User: My target is a biotin/lipoyl-binding protein from a Dehalococcoidia bacterium: MRTGGKDIVATEVITSPLPGKVLSVKVTAGQKVKEGDLLLTIEAMKMENEIVATTDGTVIEVMVSPETSVQIGDNLVSIEEA

The starting design is an antibody Fv: VH: QVQLVQSGAEVKKPGSSVKVSCKASGGSISDIILSWVRQAPGQGLEWMGWIFASEDATNYAQKFQGRVIITADESSNTAYMELNSLKSEDTAVYYCAKSKDYDEDDKSTSITNELGIWGQGTMVTVSS VL: DIVLTQTPLSLPVSLGDQASISCRSSQSLRKYYFRISLHWYLQKPGQSPKLLIYKVSNRFSGVPDRFSGSGSGTDFTLKISRVEAEDLGVYFCSQAGSGLAITFGAGTKLELK

Predicted starting complex, target first:
């Protein structure tokens, strides 16, 4: 039996797949996003790589800014799933 | 137009090491994501790791961590895969393979490491 | 971490048949970072693998339109509308995960009955 005080909310943390440098950030904390929406771009391997939302939700935190250097596994954006 | 040509077959004893080369032509070895993939006789494909030399970046499959070293030499336009502490189960064909180039018709640019160009393979036999 | 399970492991066909090969991932391939990184390769006897389909449904240069790929989430399919002799060989699916680490399926051998 559940008490009515608190729901469990799923949070996804988007991490960098490659070492590189953030070129642009297209979202801010609190922004609602849909699957496929562009979150940010990273210059990696001399190409601009798009990082997109994999689910509908609300951006909780943007952990990088343009010109931030990133390594594989660095946190980029967290999303509270809808 | 990049082509990848690998060194010849090798026969090795258990406990030794092998270093397979992969020479690129038609483009710079340091400007590509180059993977090494092996295939034991009659078996499937097994990714070992990749190198992107212009950013000094490598990543290795967990199974090979500590045994594999992937390097590149820009002056010779050649990449190398060294596998240490060889065992009989390391008998396989070893391939180098390049990720597909950027596709301008793709409205979303993402690196997904599809292997578009493959070397001819190098047979490494480990036997006592 | 991600496991790709191909079915069937062997697919006997007659020339002109339609063929369908399944690849199932242990986790959704849309999660986190990438466009779907599900790719298909054909390895003919005695040859290196060659890329057929990338990012689920895109045919690589020179691949005939009788090859098509589809799927989402965890379930992906390669179809050949009319099998020709040159299509015989072993088909592998692959995916690239975090750090562009590649996982391959075990392969599906397309062979004559």
């Amino acid at each position: 039996m559940r008490t009515g005080g608190k729901d469990i909310v799923a949070t996804e943390v988007i991490t960098s797949p490659l070492p590189g440098k953030v070129l642009s950030v297209k979202v801010t904390a609190g922004q609602k996003v849909k699957e496929g929406d562009l979150l940010l771009t990273i210059e990696a391997m001399k190409m601009e790589n798009e990082i997109v939302a994999t689910t509908d939700g609300t951006v909780i935190e943007v952990m990088v800014s343009p010109e931030t250097s990133v390594q594989i596994g660095d946190n980029l954006v967290s999303i509270e799933e809808a | 137009q990049v082509q990848l040509v690998q060194s010849g077959a090798e026969v090795k004893k258990p406990g030794s090491s092998v270093k397979v080369s992969c020479k690129a032509s038609g483009g710079s070895i340091s400007d590509i994501i180059l993977s090494w993939v092996r295939q034991a006789p009659g078996q499937g494909l097994e990714w070992m790791g990749w190198i992107f030399a212009s950013e000094d970046a490598t990543n290795y499959a967990q199974k090979f961590q500590g045994r594999v070293i992937i390097t590149a030499d820009e002056s010779s336009n050649t990449a190398y895969m060294e596998l240490n502490s060889l065992k009989s189960e390391d008998t396989a064909v070893y391939y180098c393979a390049k990720s597909k180039d950027y596709d301008e018709d793709d409205k979303s640019t993402s690196i997904t490491n599809e292997l578009g160009i493959w070397g001819q393979g190098t047979m490494v036999t480990v036997s006592s | 971490d991600i496991v790709l399970t191909q079915t069937p492991l062997s697919l006997p066909v007659s020339l002109g048949d339609q063929a369908s090969i399944s690849c199932r991932s242990s986790q959704s391939l849309r999660k986190y970072y990438f466009r779907i990184s599900l790719h298909w390769y054909l390895q003919k006897p005695g040859q290196s693998p060659k890329l057929l389909i990338y990012k689920v449904s895109n045919r690589f240069s020179g691949v005939p339109d009788r090859f098509s790929g589809s799927g989402s989430g965890t379930d992906f399919t390669l179809k050949i509308s009319r099998v020709e002799a040159e299509d015989l060989g072993v088909y592998f699916c692959s995916q690239a995960g975090s750090g562009l680490a590649i996982t391959f399926g075990a392969g599906t051998k397309l062979e004559l009955k």

How does it sit?

Advisor: Every structure and outcome here is predicted, and none is measured. HC and LC mark the antibody's heavy and light chains, each numbered sequentially; residues without a chain label are the target's.

HC Ile33, HC Trp50, HC Phe52 and HC Ile111 gather around the target's Met45, while HC Asp31 pairs with Lys46. The light chain covers Ile14, Thr15, Pro17 and Leu18.

User: Does binding rise after HC Ile33Val, HC Phe52Pro, HC Lys107Thr and HC Ile111Leu?

Advisor: No, predicted binding falls sharply. Both isoleucines and the phenylalanine originally touch Met45, whereas the lysine has no steady partner. The variant has no reliable pose, but a shorter valine and the loss of an aromatic ring plausibly leave the methionine less enclosed.

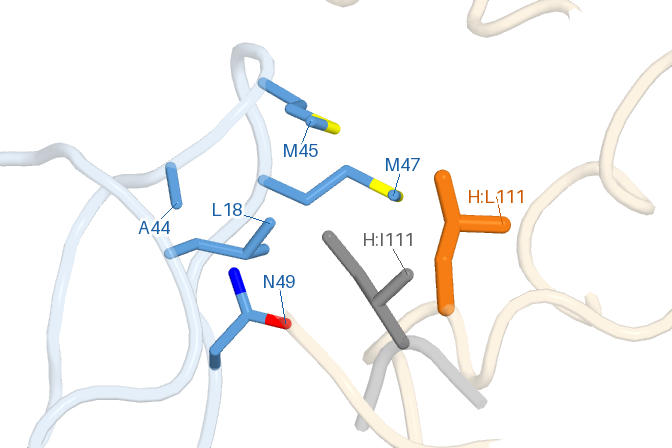
HC Ile111Leu is overlaid on the earlier pose near Leu18, Met45, Met47 and Asn49, with the old side chain gray, the new orange and the target blue. In every panel, a dashed line is a polar contact in that particular model; the text goes by what most predictions agree on, which may be fewer bonds.

User: Would HC Tyr102Phe with LC Leu100Ile be preferred over the incumbent, the best design so far?

Advisor: No, the incumbent is predicted to bind far better. Its tyrosine rests on Met47 and its leucine on Leu18. Removing a hydroxyl and moving a branch look conservative, yet the variant cannot be placed confidently, so the cause stays unclear.

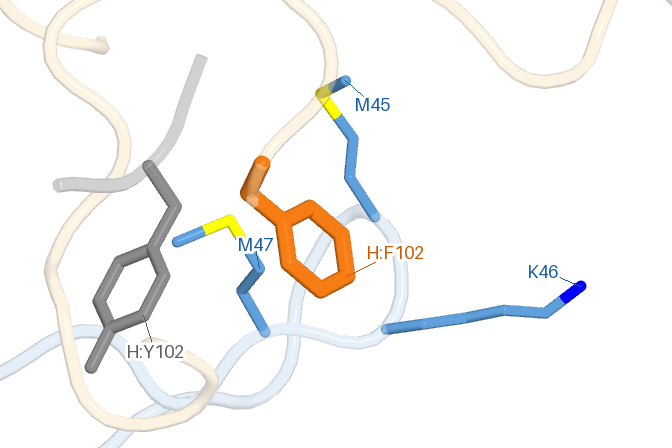
HC Tyr102Phe is shown with Met45, Lys46 and Met47.

User: Is combining HC Glu55Met, HC Ile111Met, LC Tyr33Leu and LC Gly99Ile harmful or helpful?

Advisor: Very harmful, by prediction. In the incumbent, HC Glu55 grazes the target, HC Ile111 nestles against Met45 and Met47, LC Tyr33 covers Ile14 and Thr15, and LC Gly99 hydrogen-bonds to Pro17, backbone to backbone. The new contacts are uncertain, though isoleucine may not fit where glycine approaches so closely.

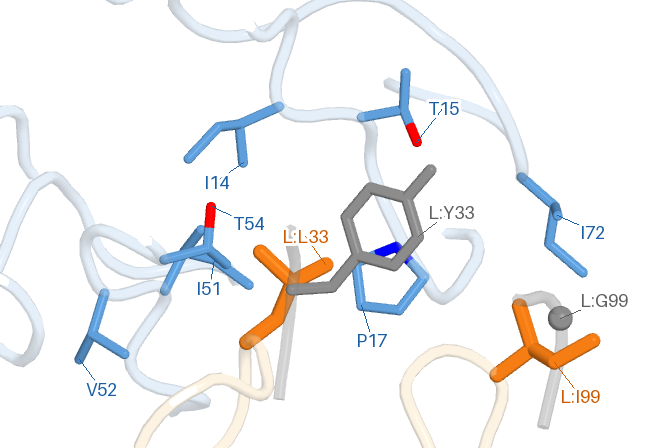
LC Tyr33Leu and LC Gly99Ile appear with Ile14, Thr15, Pro17 and Ile72.

User: Do HC Ser110Thr, LC Arg30Lys, LC Phe34Tyr and LC Ser98Tyr leave binding intact?

Advisor: No, they severely impair modelled binding. The original residues respectively bond to Glu50's backbone, pair with Glu35, lean on Pro17 and brush Ile72. No dependable pose emerges to show which replacement is at fault.

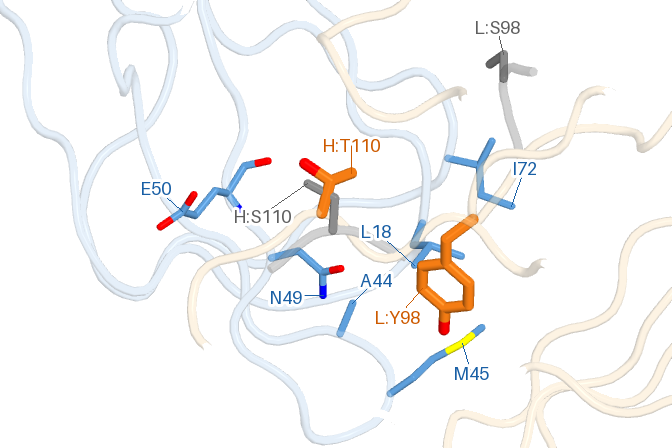
LC Ser98Tyr and HC Ser110Thr are overlaid on the earlier pose near Asn49, Glu50 and Ile72.

User: Is HC Phe52Tyr with HC Tyr102Ser an upgrade?

Advisor: No, more of a predicted sidegrade, so the starting design stays. HC Tyr52 still lies against Met45, and HC Ser102 still meets Met47. A large ring at HC 102 may be unnecessary, although the two changes could offset each other.

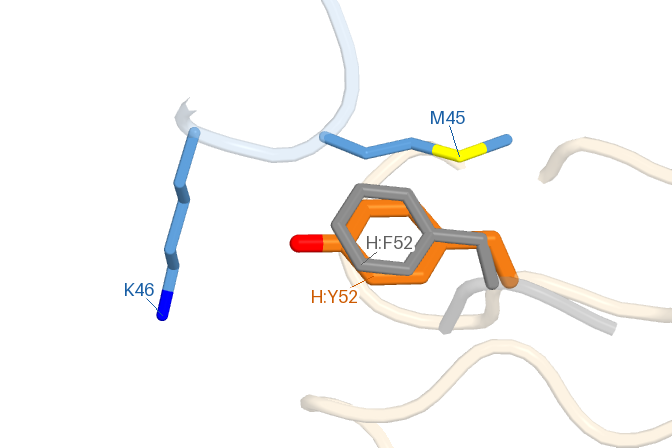
HC Phe52Tyr is shown beside Met45 and Lys46.

User: Does binding rise after HC Ile33Tyr, LC Arg30His, LC Tyr33Gln and LC Gly99Lys?

Advisor: No, it is expected to fall. The incumbent uses these positions to reach Met45, Glu35, Ile14, Thr15 and Pro17, and where their replacements sit is uncertain. Histidine, shorter than arginine and mostly neutral, is probably a poorer partner for Glu35.

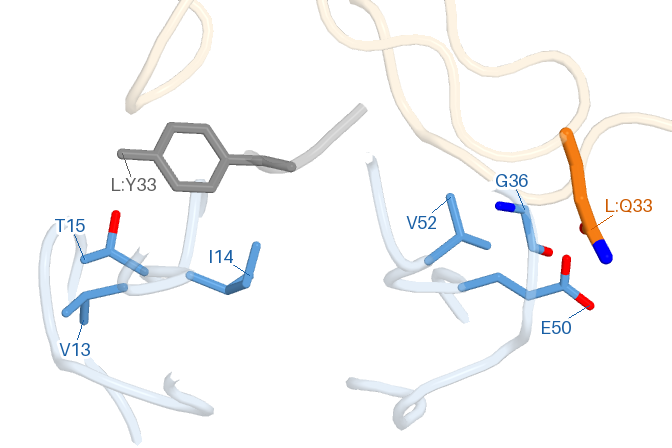
LC Tyr33Gln is overlaid on the earlier pose near Ile14, Thr15 and Val52.

User: Would a variant with HC Phe52Tyr, HC Asp106Glu, LC Tyr32Ser and LC Ala101Pro be preferred?

Advisor: No, the incumbent has better computed binding. There, HC Phe52 contacts Met45, LC Tyr32 skims Thr54, and the other two lack steady partners. The variant's placement is unresolved. Proline could distort its loop, but this round cannot establish that.

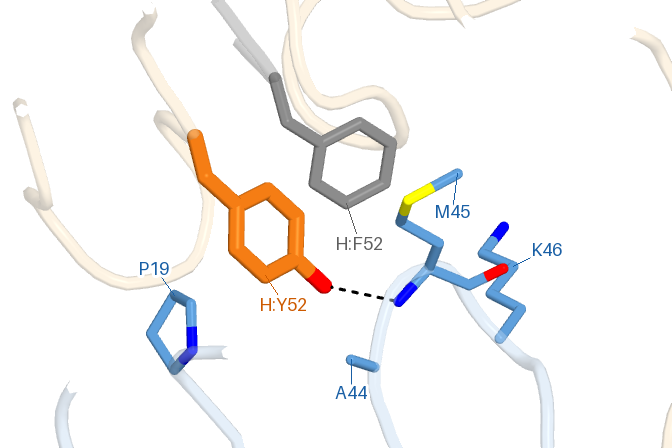
HC Phe52Tyr appears with Pro19, Ala44, Met45 and Lys46.

User: Is HC Ile33Leu with HC Glu55Asp harmful or helpful?

Advisor: Helpful, the prediction says, and both changes enter the incumbent. Leucine keeps isoleucine's contact with Met45. Where glutamate only brushes Pro19, Ala44 and Met45, aspartate hydrogen-bonds to Met45's backbone, perhaps because its shorter side chain positions the carboxylate better. LC Leu100 also reaches Met45, while HC Ile111 leaves Leu18.

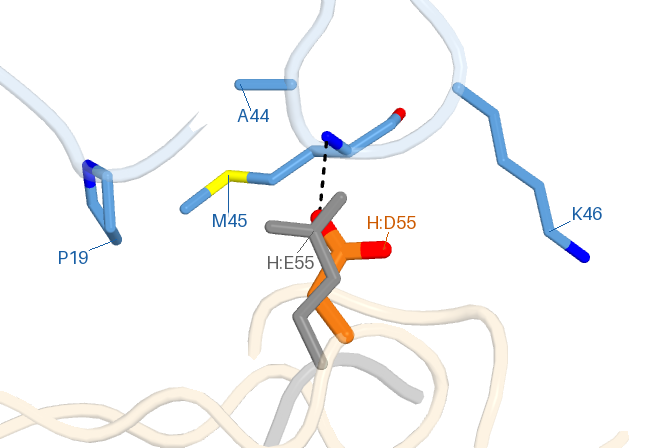
HC Glu55Asp is shown with Pro19, Ala44, Met45 and Lys46.

User: Do HC Ala57Leu, HC Ser110Asn, LC Tyr32Ser and LC Phe34Arg leave binding intact?

Advisor: Yes, and they improve predicted binding, so all four carry forward. HC Leu57 rests on Pro19, which alanine scarcely reaches. HC Asn110 turns a glancing contact into packing against Asn49 and Glu50, with a hydrogen bond to Glu50's backbone. LC Ser32, replacing a tyrosine with no steady partner, meets Ile14 and bonds backbone to backbone with Val52. LC Arg34 keeps phenylalanine's contact with Val52 and adds a salt bridge and a backbone hydrogen bond to Glu50.

Elsewhere, LC Tyr33 reaches Leu18 and bonds to Asn49, and HC Ser54 bonds to Lys46. The gain plausibly comes from a closer polar fit along the strand carrying Glu50, though no single change can take the credit.

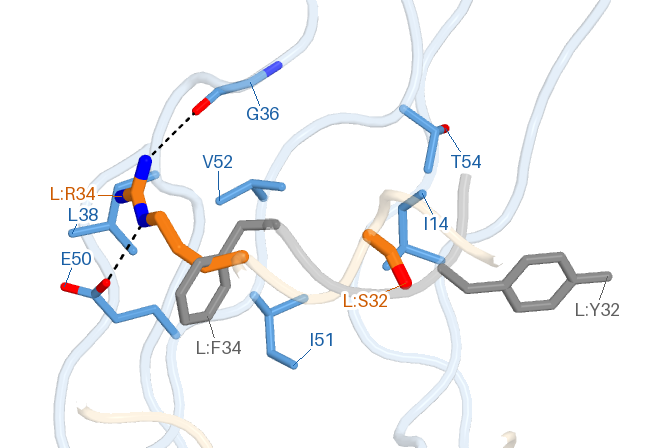
LC Phe34Arg and LC Tyr32Ser appear with Ile14, Glu50 and Val52.

User: Is the combination of HC Leu33His, HC Asn110Gly, LC Tyr33Phe and LC Gly99Ser an upgrade?

Advisor: No, a large predicted downgrade. HC His33 still touches Met45, but HC Gly110 gives up the hold on Glu50. LC Phe33 lacks tyrosine's hydroxyl and its Asn49 bond, and merely skims Val52 instead of covering Pro17, Leu18, Asn49 and Ile51. LC Ser99 loses the backbone bond to Pro17. Losing these hydrogen bonds together probably loosens the fit.

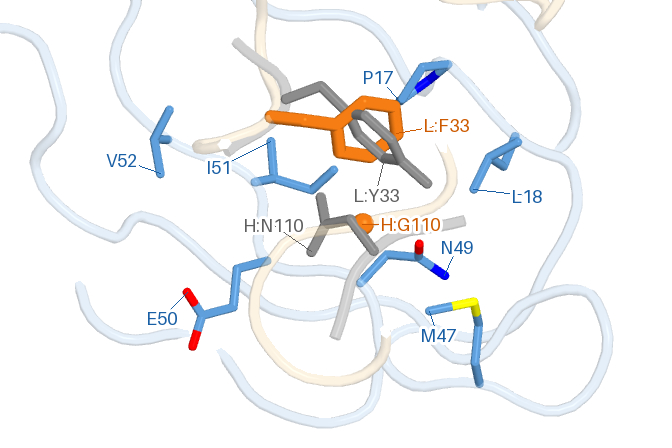
LC Tyr33Phe and HC Asn110Gly are shown with Pro17, Leu18, Asn49 and Glu50.

User: Does binding rise after HC Leu33Ile and HC Asn113Gly?

Advisor: No, modelled binding falls. Either residue at HC 33 touches Met45, and neither at HC 113 has a steady partner, so local contacts don't explain it. Farther away, despite some new packing, LC Ser32 loses its Val52 bond and LC Tyr33 stops resting on Leu18 and Asn49. A more flexible loop at the glycine, or different branching beside Met45, might shift the antibody.

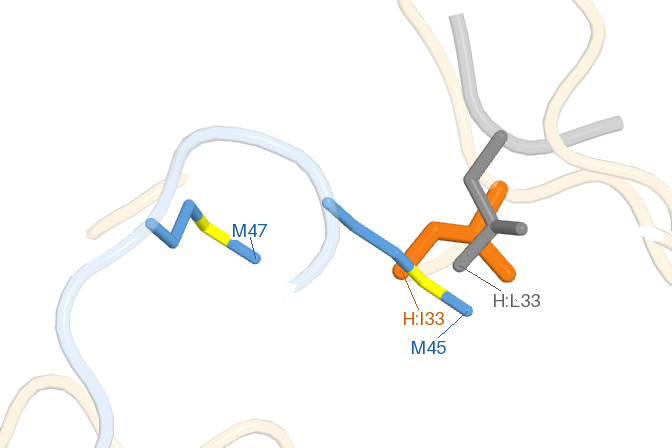
HC Leu33Ile appears beside Met45 and Met47.

User: Would HC Thr109Tyr, LC Arg30Gln, LC Tyr33His and LC Leu100Tyr together beat the incumbent?

Advisor: No, the incumbent is expected to bind far better. Its HC Thr109 only grazes the target and LC Arg30 has no steady partner, but LC Tyr33 bonds to Asn49 amid broad packing, and LC Leu100 spans Leu18 and Met45. The variant's pose is too uncertain to read; disturbing those last two positions is a plausible cost.

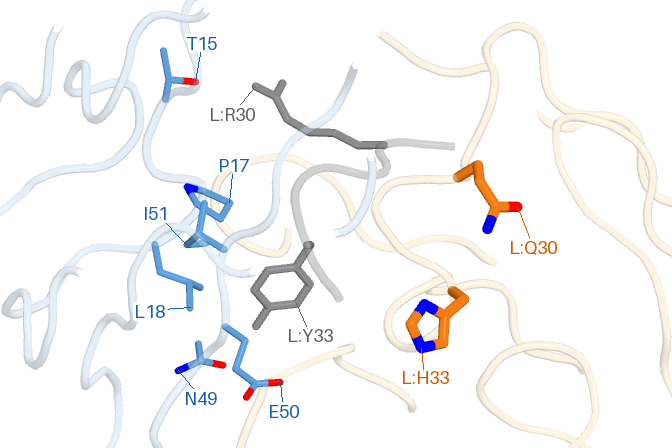
LC Tyr33His and LC Arg30Gln are overlaid on the earlier pose near Pro17, Leu18, Asn49 and Ile51.

User: Are HC Asp55Glu, HC Ile111Pro, LC Ser32Arg and LC Arg34Tyr harmful or helpful?

Advisor: Strongly harmful, as computed. HC Glu55 keeps the bond to Met45's backbone, so aspartate's shorter reach is not essential for it. HC Pro111, which has no backbone NH, loses the Asn49 hydrogen bond along with the Met45 contact. LC Arg32 gives up Ile14 and the Val52 bond, and uncharged LC Tyr34 holds neither Glu50 nor Val52. The grip along that strand appears to unravel.

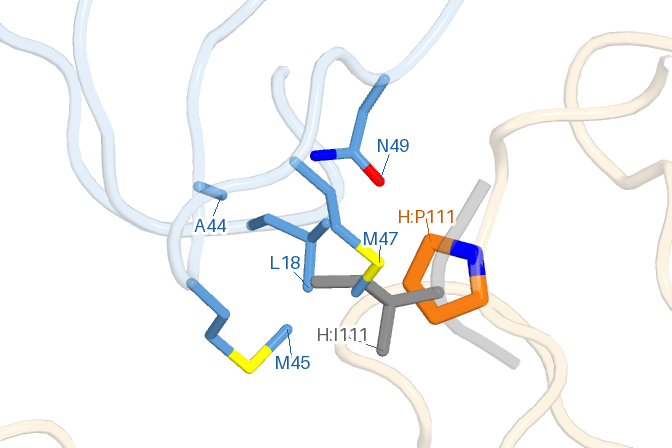
HC Ile111Pro is shown with Leu18, Met45, Met47 and Asn49.

User: Do HC Thr109Ser, HC Gly116Ala, LC Arg35Pro and LC Ser98Pro leave binding intact?

Advisor: Yes, and predicted binding improves, making this the incumbent. HC Ser109 hydrogen-bonds to Glu48's backbone, which threonine only brushes. HC 116 and LC 35 have no steady partners before or after, and LC 98 remains marginal beside Pro17. LC Arg34 gains a salt bridge to Glu35 but stops packing against Glu50, while the HC Ser54 bond to Lys46 and LC Tyr33's contact with Ile51 lapse. The new bonds may help, and alanine and the prolines may stiffen their loops, but this round cannot separate those effects.

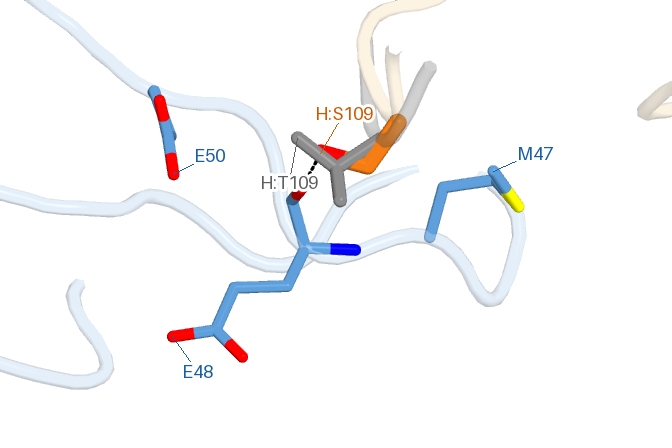
HC Thr109Ser appears with Met47, Glu48 and Glu50.

User: Is combining HC Ser54Ala, LC Ser32Ala, LC Arg34Trp and LC Leu100Phe an upgrade?

Advisor: No, a steep downgrade in predicted binding. HC Ala54 loses only a faint touch on Lys46, and LC Phe100 still spans Leu18 and Met45. The likelier damage is in the first light-chain loop: LC Ala32 loses Ile14 and the Val52 bond, LC Trp34 keeps Val52 but cannot form the Glu35 salt bridge, and LC Tyr33 between them stops packing against Leu18 and Asn49.

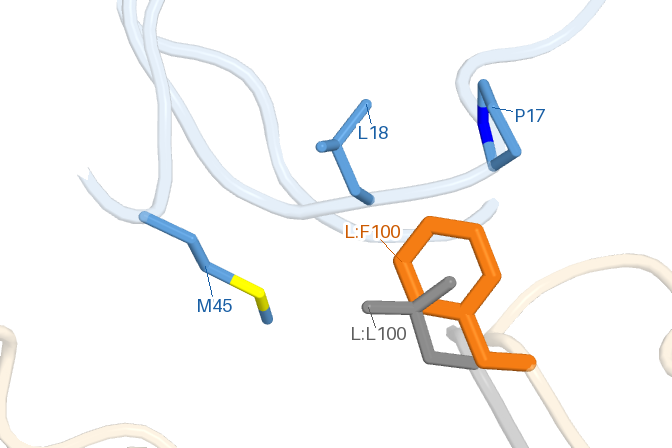
LC Leu100Phe is shown with Pro17, Leu18 and Met45.

User: Which design is best overall?

Advisor: The incumbent from round fourteen, predicted to bind far better than the start and with a confidently modelled interface. It carries HC Ile33Leu, HC Glu55Asp, HC Ala57Leu, HC Thr109Ser, HC Ser110Asn, HC Gly116Ala, LC Tyr32Ser, LC Phe34Arg, LC Arg35Pro and LC Ser98Pro.

Its sequence is: VH: QVQLVQSGAEVKKPGSSVKVSCKASGGSISDILLSWVRQAPGQGLEWMGWIFASDDLTNYAQKFQGRVIITADESSNTAYMELNSLKSEDTAVYYCAKSKDYDEDDKSSNITNELAIWGQGTMVTVSS VL: DIVLTQTPLSLPVSLGDQASISCRSSQSLRKSYRPISLHWYLQKPGQSPKLLIYKVSNRFSGVPDRFSGSGSGTDFTLKISRVEAEDLGVYFCSQAGPGLAITFGAGTKLELK

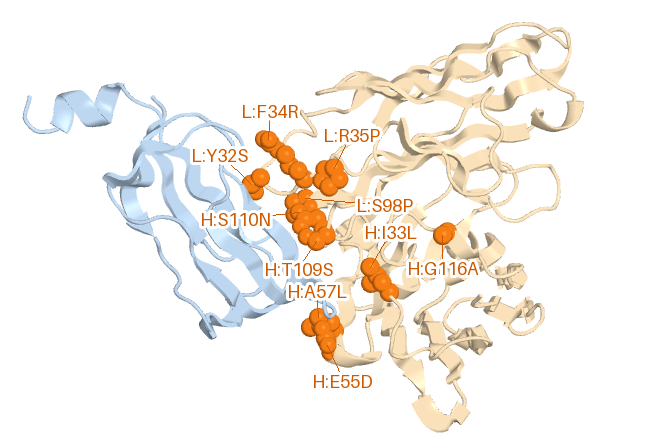
The whole final complex shows the target in pale blue and the binder in pale orange, with side chains that differ from the start as orange spheres.

User: What does this target want from a binder?

Advisor: The predictions favor a hydrophobic enclosure for Met45, built from aliphatic HC Leu33, HC Ile111 and LC Leu100 and aromatic HC Trp50 and HC Phe52, with HC Leu57 covering Pro19 nearby. They also favor hydrogen bonds along the strand from Glu48 to Val52, supplied by compact polar HC Ser109 and HC Asn110, by LC Tyr33, and by the backbones of HC Ile111 and LC Ser32. Around these, HC Asp55 bonds to Met45's backbone, HC Asp31 pairs with Lys46, LC Arg30 and LC Arg34 pair with Glu35, and LC Gly99 lies close against Pro17.

Designs fare worse in prediction when they replace HC Ile111, LC Tyr33, LC Gly99 or LC Leu100, even conservatively, or trade LC Ser32 away while making LC 34 aromatic. Because the changes always come in groups, these preferences are inferences, but the predictions favor keeping both the methionine enclosure and the bonds along the strand.